User: How can a helical binder grip a site made largely of loops, where greasy side chains lie among charges and backbone groups that need hydrogen bonds? The target is an oxidoreductase molybdopterin-binding domain-containing protein from Phyllobacteriaceae.

Target sequence: MRHKLFALAITAVLAITGATAANAAFDNPNKITVQDASGKEIGTFSIAQLKAEFSQQTYNTRTPWTQKDGKIAYRGPLLTDVLAKSGLAETPAIKVIAYDNFVSEIRMDEIRSYMPILAVERQCTQDDRVHDRCEADQEFRPISMVEKGPIFIVWPYEKLPDTYVPARNAIWVFFPVVLRAEK

Starting minibinder, 93 residues: MTLKEKAEKQIAELIELLEKAQEMVENPGDYTNEELEKILDQMADTGDEIHGTLLEMEEKGKTEQAYGLIVESHELDLVPASLEHEINKILAQ

This is the structural model for those sequences.
């Protein structure tokens, strides 16, 4: 009996993330596509384009999954800048679709209020230097998929209202591949 | 055993811990605070071990072999956060 209840809880989590849409549009986690409300592609940005075409912001911040008092510096363009370049500055909300088909809805008012980034780099640590993930004088490196990259939506955790965590953990979207306008 | 097999075993161990933690949340009178604190530590430690194994796979150029396990690991991270919240509510009583 207990196993059935737990299996249902696990099944519900897997079902949420296991939506069965064909994944041809999700063949590459190293780029992000911007769509209008009908799902029509407006533009696509590689990581190199996100770094070259936008001002970069650095947020030294924790996430909901960071150990107590831990912070990591993340670097990338503002989400609002990417949306504005794509003509979506006035949309009331966006859907963000992850590489694994996870879907999160983010309101434009919270994007404007807290200015999240599309992080494409994270700080190098001493452990990274010991394991040759960074050179000795390197400050930033790509974000691995295990680390929720290669693109990761990062919010300034310390500036958010106390009501955000854990209730709105879904806005830290892992490996996002689509930004779609809402009506 | 291969890194893939090691990660699969660690994921199976985490699932057993999550099953136990869910049962504790549903039957809080059956468990001491010490047992509740222990399951929190076990879930966190096992989660860290999975991530370490998957990072080793990436470092060895095996990311494509690891993809399904990386996705599963991230989906399982969502479940521990919810269970940790519920357990901490019980401990605060």

Reply: It has to cover nonpolar surface while giving partners to the polar groups it buries. All structures and binding effects here, however plausible, are predictions rather than measurements. Each round mutates the binder and is judged against the running best, initially your starting sequence.

User: If L54→S and Y67→L go in together, is the complex more or less stable?

Reply: Far less stable, by prediction. Binder L54 rests against target V146, and binder Y67 against target Y99 and M145, whereas the variant cannot be placed reliably. Lost nonpolar contact is a plausible cause, but this round cannot divide the blame.

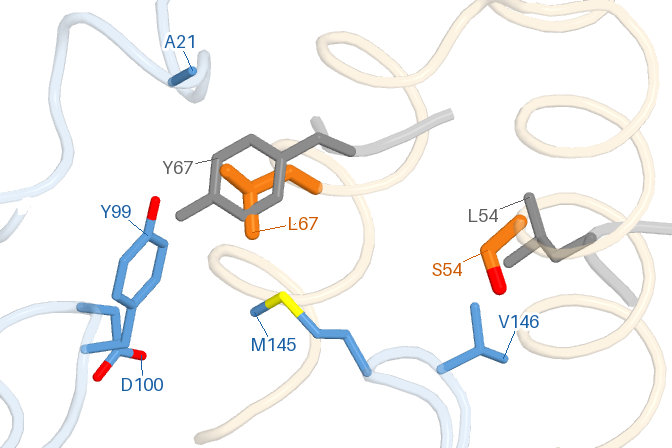
L54→S and Y67→L near target Y99, M145 and V146, with old side chains gray, new ones orange and target residues blue. Only one of the repeated predictions is pictured each time, with dashes for its possible hydrogen bonds; the text goes by what most predictions agree on, which may be fewer bonds.

User: After E19→D and E26→N, how well does it bind?

Reply: About as well as before, the predictions say. Shortening binder E19 loses its contact with target F6, and position 26 has no lasting partner either way. The binder shifts, trading a contact with target P166 for one with A22. Neither mutation is kept.

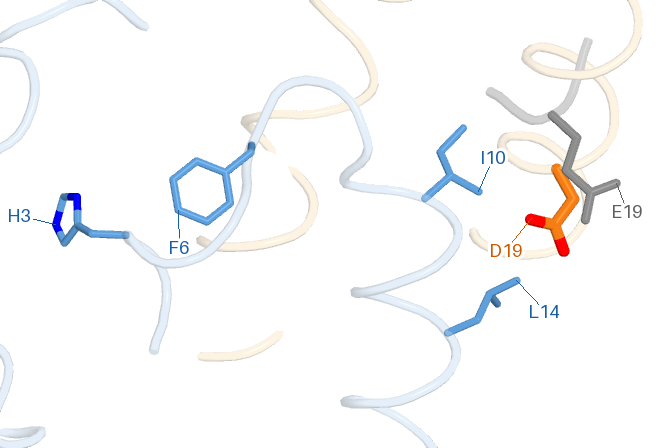
E19→D near target H3, F6 and I10.

User: Is E58→K beneficial for engaging the target?

Reply: No, it is predicted to be highly detrimental. E58, in binder helix 2, hydrogen-bonds to target S144 and the backbone of M145 and V146. With lysine, no dependable arrangement emerges, probably because its side chain cannot accept hydrogen bonds.

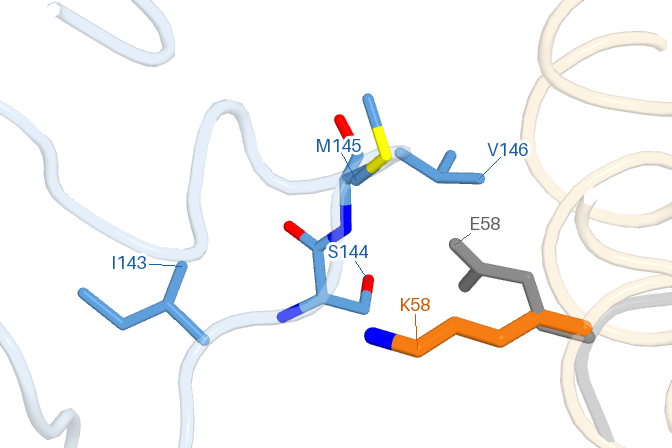
E58→K laid onto the earlier pose, beside target S144, M145 and V146.

User: Is D77→E worth pursuing?

Reply: Not for binding, which is predicted to be essentially unchanged. D77, in binder helix 3, only grazes target W65 and K148. The longer glutamate reaches the tryptophan and forms a salt bridge with the lysine, but the binder shifts and its Q22 leaves target F6, perhaps cancelling the gain.

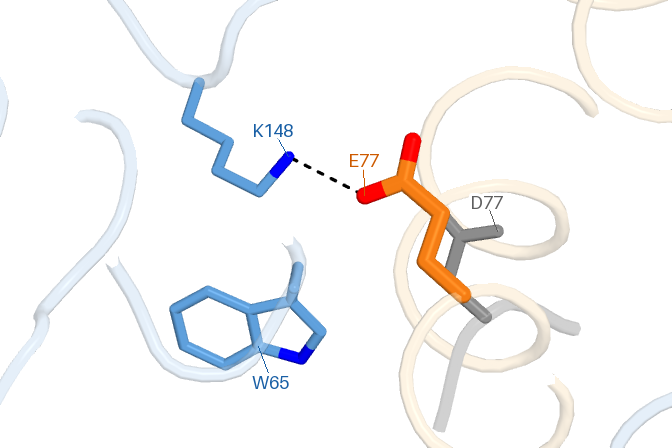
D77→E beside target W65 and K148.

User: Would E23→F make the complex more or less stable?

Reply: About equally stable, as modelled. E23, in binder helix 1, just brushes target R2, and phenylalanine finds no consistent partner. Binder Q22 loses target F6 at no evident cost.

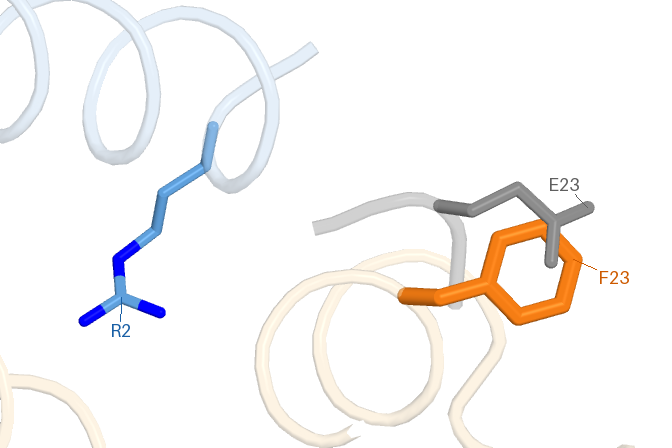
E23→F near target R2.

User: How well does it bind after H74→Y?

Reply: Less well, according to the prediction. H74, in binder helix 3, hydrogen-bonds to the backbone of target M145 while nestling among target V146, K148, F174 and F175. The tyrosine variant's placement is uncertain; its larger ring may not fit while preserving that bond.

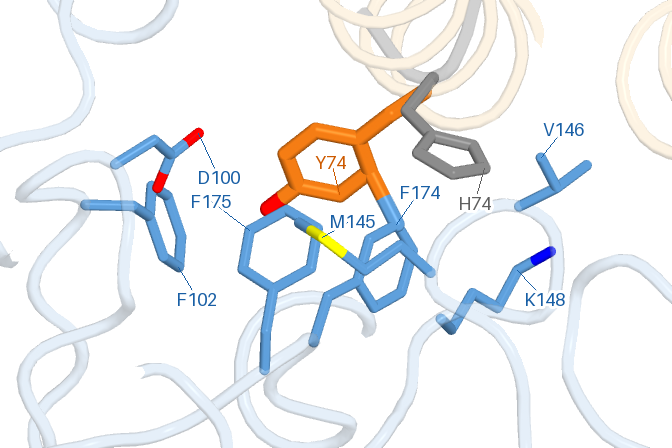
H74→Y among target M145, K148, F174 and F175.

User: Can E58→L be regarded as beneficial?

Reply: No, predicted binding is far worse. Leucine could in principle keep glutamate's contact with target V146, but its side chain cannot hydrogen-bond to that loop, and no convincing complex forms. Nonpolar contact alone seems insufficient here.

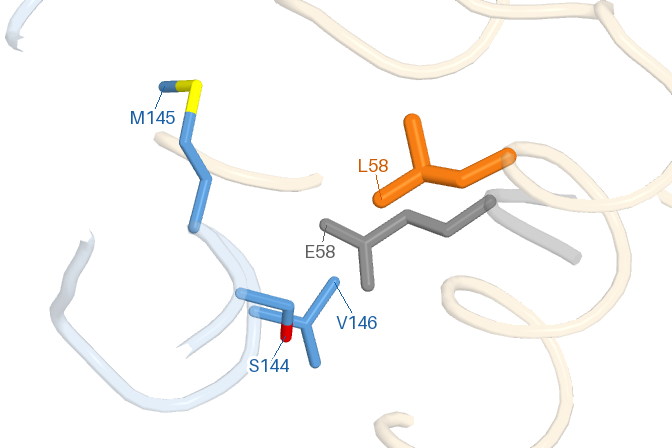
E58→L beside target S144, M145 and V146.

User: Is the L54→I variant worth pursuing?

Reply: No, it is expected to bind worse. Leucine in binder helix 2 leans on target V146, while the isoleucine variant has no trustworthy placement. Both are equally large and greasy, so shape probably matters: isoleucine branches closer to the backbone.

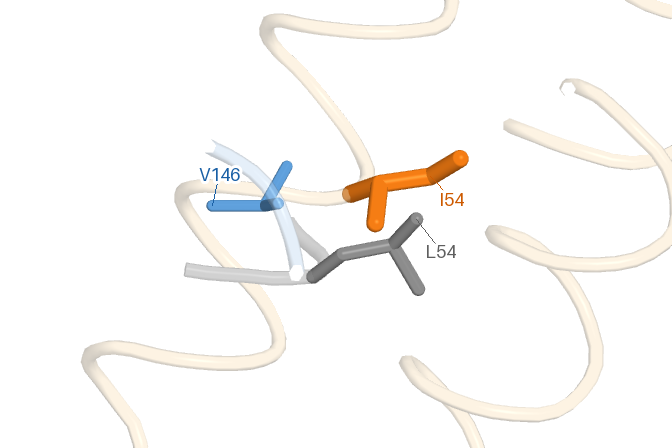
L54→I beside target V146.

User: With E58→H, is the complex more or less stable?

Reply: Much less stable in the prediction, with no reliable docking. Histidine can hydrogen-bond, but apparently cannot replace glutamate's reach and negative charge at target S144, M145 and V146. The starting sequence remains the running best.

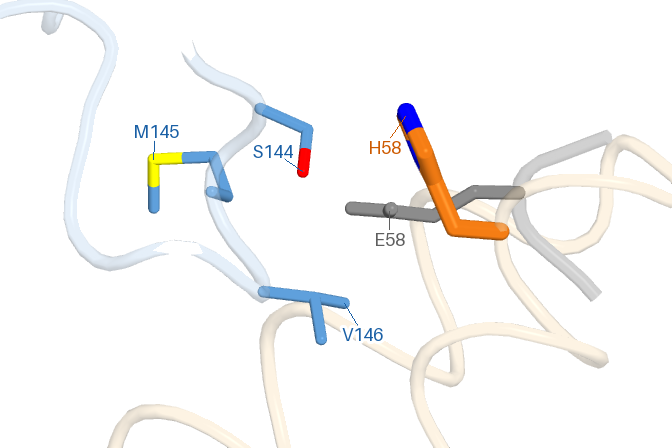
E58→H beside target S144, M145 and V146.

User: After P80→Y, how well does it bind?

Reply: Far better, by prediction, and this becomes the running best. Proline in binder helix 3 has no steady partner, whereas tyrosine lies against target Q67. The binder shifts: its V79 meets target I10 and its E84 pairs with target R62, though some packing against target F6 and V146 goes. Removing a helix-distorting proline may matter as much as adding the ring.

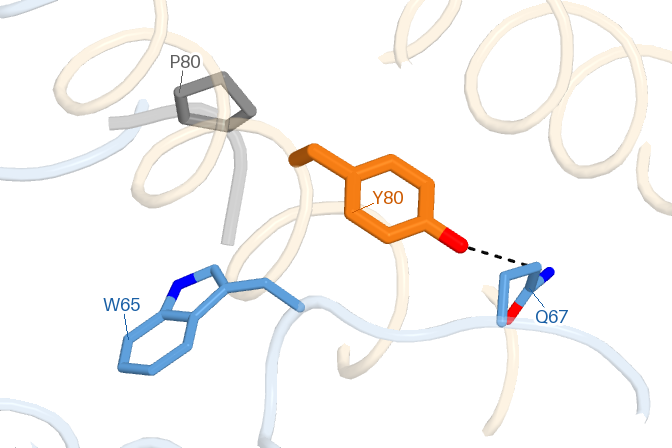
P80→Y near target W65 and Q67.

User: Are G52→E and L78→M together beneficial?

Reply: Yes, predicted binding improves, and both are carried forward. Where glycine makes no contact, binder E52 forms a salt bridge with target R133, although it also approaches the negative target D127. Binder L78 touches target V13, W65 and F174; methionine here keeps only W65. The bridge from binder E84 to target R62 disappears. The new charge pair or a firmer helix 2 could explain the gain, but neither mutation is tested alone.

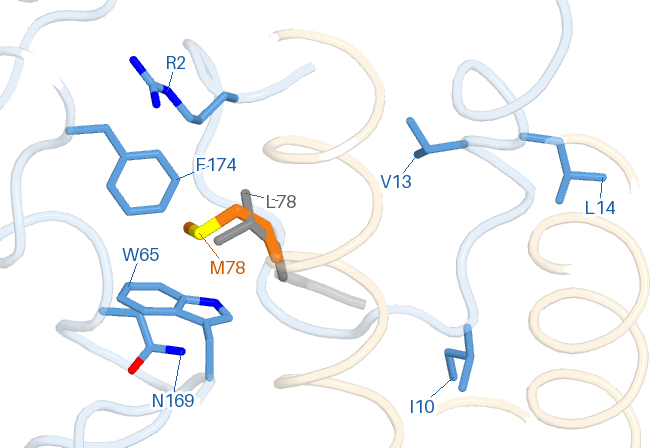
L78→M near target V13, W65 and F174.

User: Is I15→L worth pursuing?

Reply: Not for binding; the prediction hardly moves. Neither residue at this helix 1 position holds the target. Elsewhere a contact with target M145 appears and one with E147 goes. The running best stands.

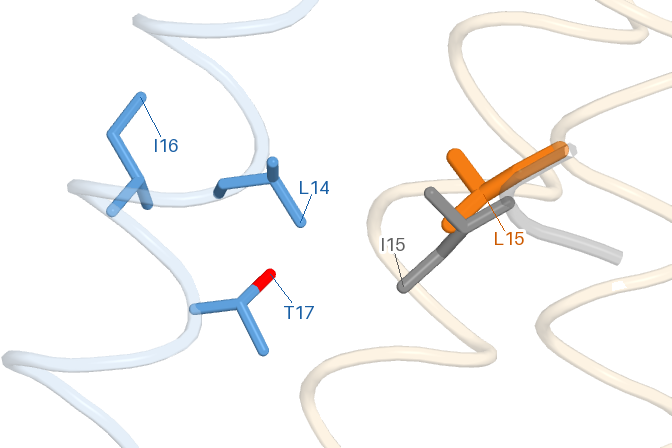
I15→L near target L14, I16 and T17.

User: If E84→M goes in, is the complex more or less stable?

Reply: More stable, as computed, so it joins the running best. E84, in binder helix 3, now only skims target R62 and P64. Methionine lies along target W65, T66 and Q67, and a shift brings binder A81 against that tryptophan too. A flexible nonpolar chain seems to cover this loop better than a charge lacking a firm partner.

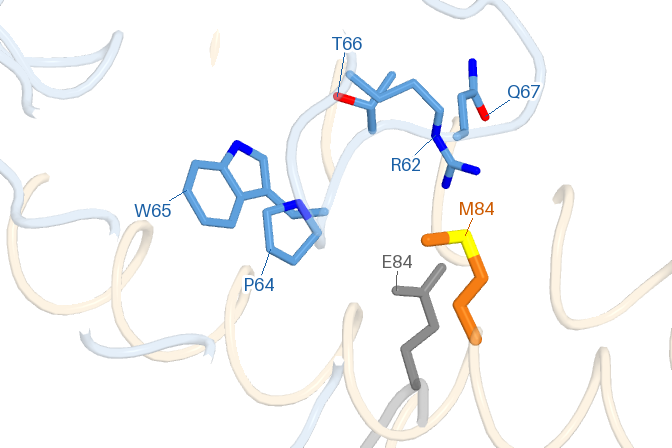
E84→M near target R62, W65, T66 and Q67.

User: How well does it bind after Y67→F?

Reply: About as well, in the model, so tyrosine stays. Phenylalanine preserves the contacts with target Y99 and M145 and adds target N23 and A24. The hydroxyl appears dispensable.

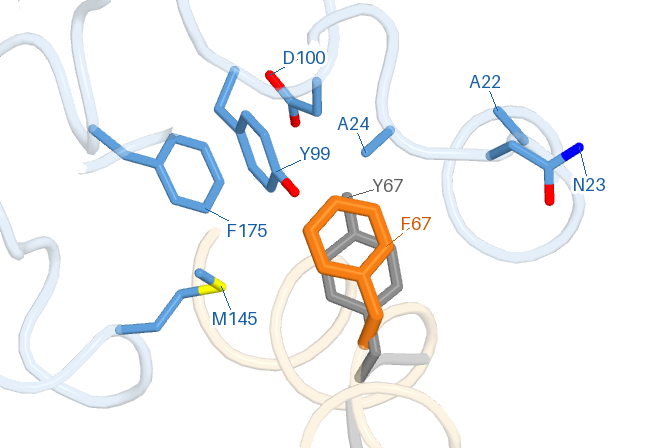
Y67→F near target N23, A24, Y99 and M145.

User: Is combining Q22→E with Y67→F beneficial?

Reply: No, it is predicted to be inconsequential, and neither is kept. Binder position 22 touches target F6 as either amide or acid. Binder F67 retains target Y99 and M145, this time adding D100 and F175. Those extra contacts bring no evident gain.

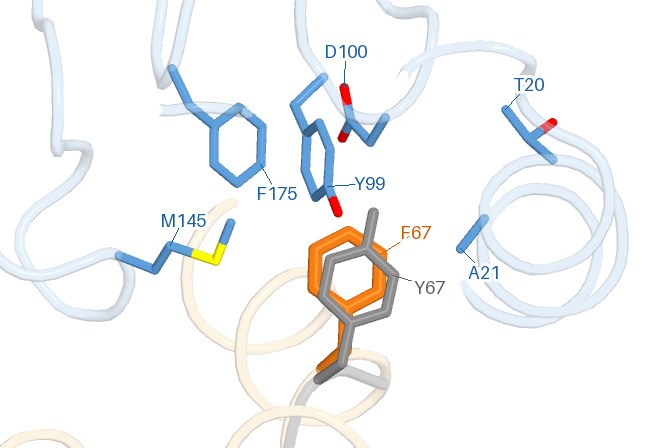
Y67→F near target Y99, D100, M145 and F175.

User: Is D77→P worth pursuing?

Reply: No, its predicted binding is worse. In the running best, binder D77 touches target W65 and forms a salt bridge with target K148. Proline contacts target W65 and F174 but forfeits the bridge. The binder shifts, gaining contacts with target D100 and F175 while its E52 loses target R133. Lost charge pairs and a strained helix could both contribute.

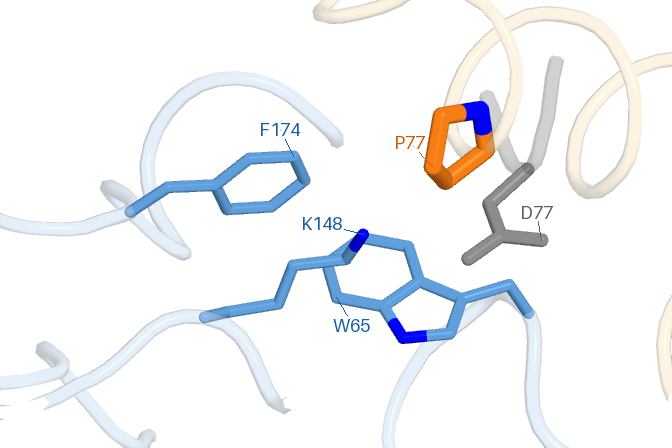
D77→P near target W65, K148 and F174.

User: Would H51→K leave the complex more or less stable?

Reply: About equally stable, by prediction, so histidine stays. Both side chains reach from binder helix 2 to target V146. Lysine also brings its positive charge near target K148, with no apparent net penalty.

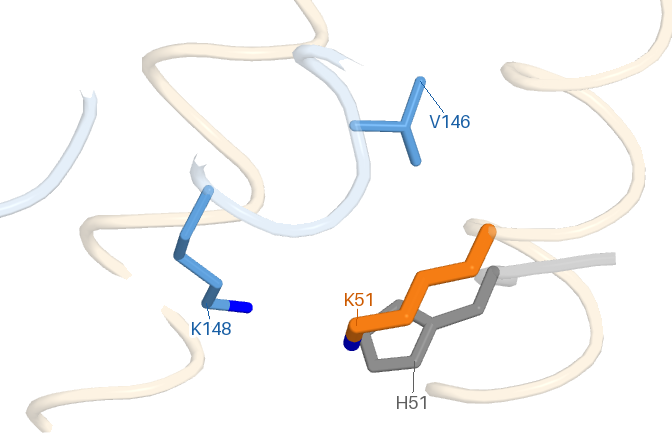
H51→K beside target V146 and K148.

User: After M78→R and Y80→M, how well does it bind?

Reply: Less well, the prediction says. Binder M78 now sits against target W65, N169 and F174. Arginine contacts target F102 and F174, hydrogen-bonding to N169 and the backbone of W172. Binder Y80 now touches target W65, while its replacement has no steady partner. Losing tryptophan contacts or burying a charge may outweigh the new bonds, though the two mutations' effects cannot be separated.

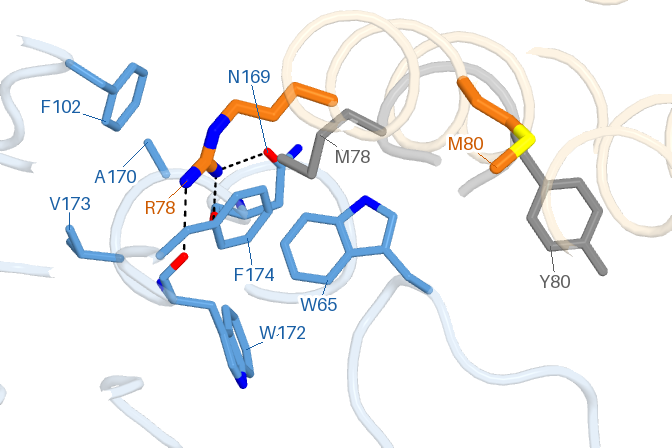
M78→R and Y80→M near target W65, F102, N169, W172 and F174.

User: Which design ranks best overall, and what does this target want?

Reply: The design carrying G52→E, L78→M, P80→Y and E84→M, predicted to bind far better than the start, with a confidently modelled interface.

Its sequence: MTLKEKAEKQIAELIELLEKAQEMVENPGDYTNEELEKILDQMADTGDEIHETLLEMEEKGKTEQAYGLIVESHELDMVYASLMHEINKILAQ

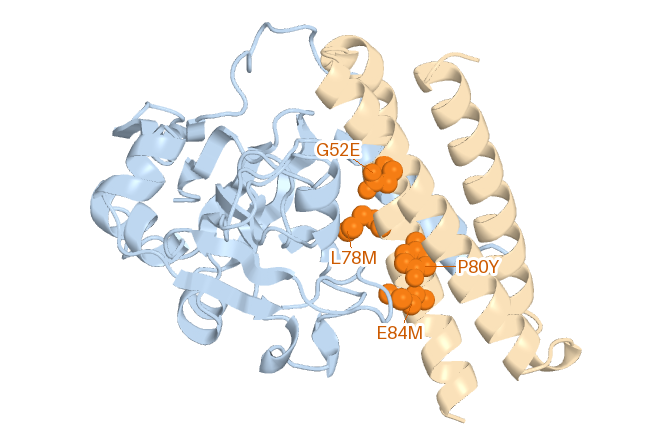
The whole final complex, with the target pale blue, the binder pale orange and side chains that differ from the start as orange spheres.

The predictions favor a grip on two target loops. At target S144 to K148, they favor binder E58 and H74 for backbone hydrogen bonds, and binder L54 against target V146. Binder position 67 accepts tyrosine or phenylalanine, and position 51 histidine or lysine.

Around target W65, they favor a continuous helix offering broad, largely nonpolar side chains: binder Y80 and M84 each help as single mutations. An acid at binder position 77 can pair with target K148. Binder M78 and E52, the latter facing target R133, are supported only as a pair.

The predictions argue against lysine, leucine or histidine at binder position 58, isoleucine at 54, tyrosine at 74 and proline at 77 or 80, as well as S54 with L67, or R78 with M80. The helix 1 mutations tried make little predicted difference, so attention is better spent on how helices 2 and 3 fit those loops.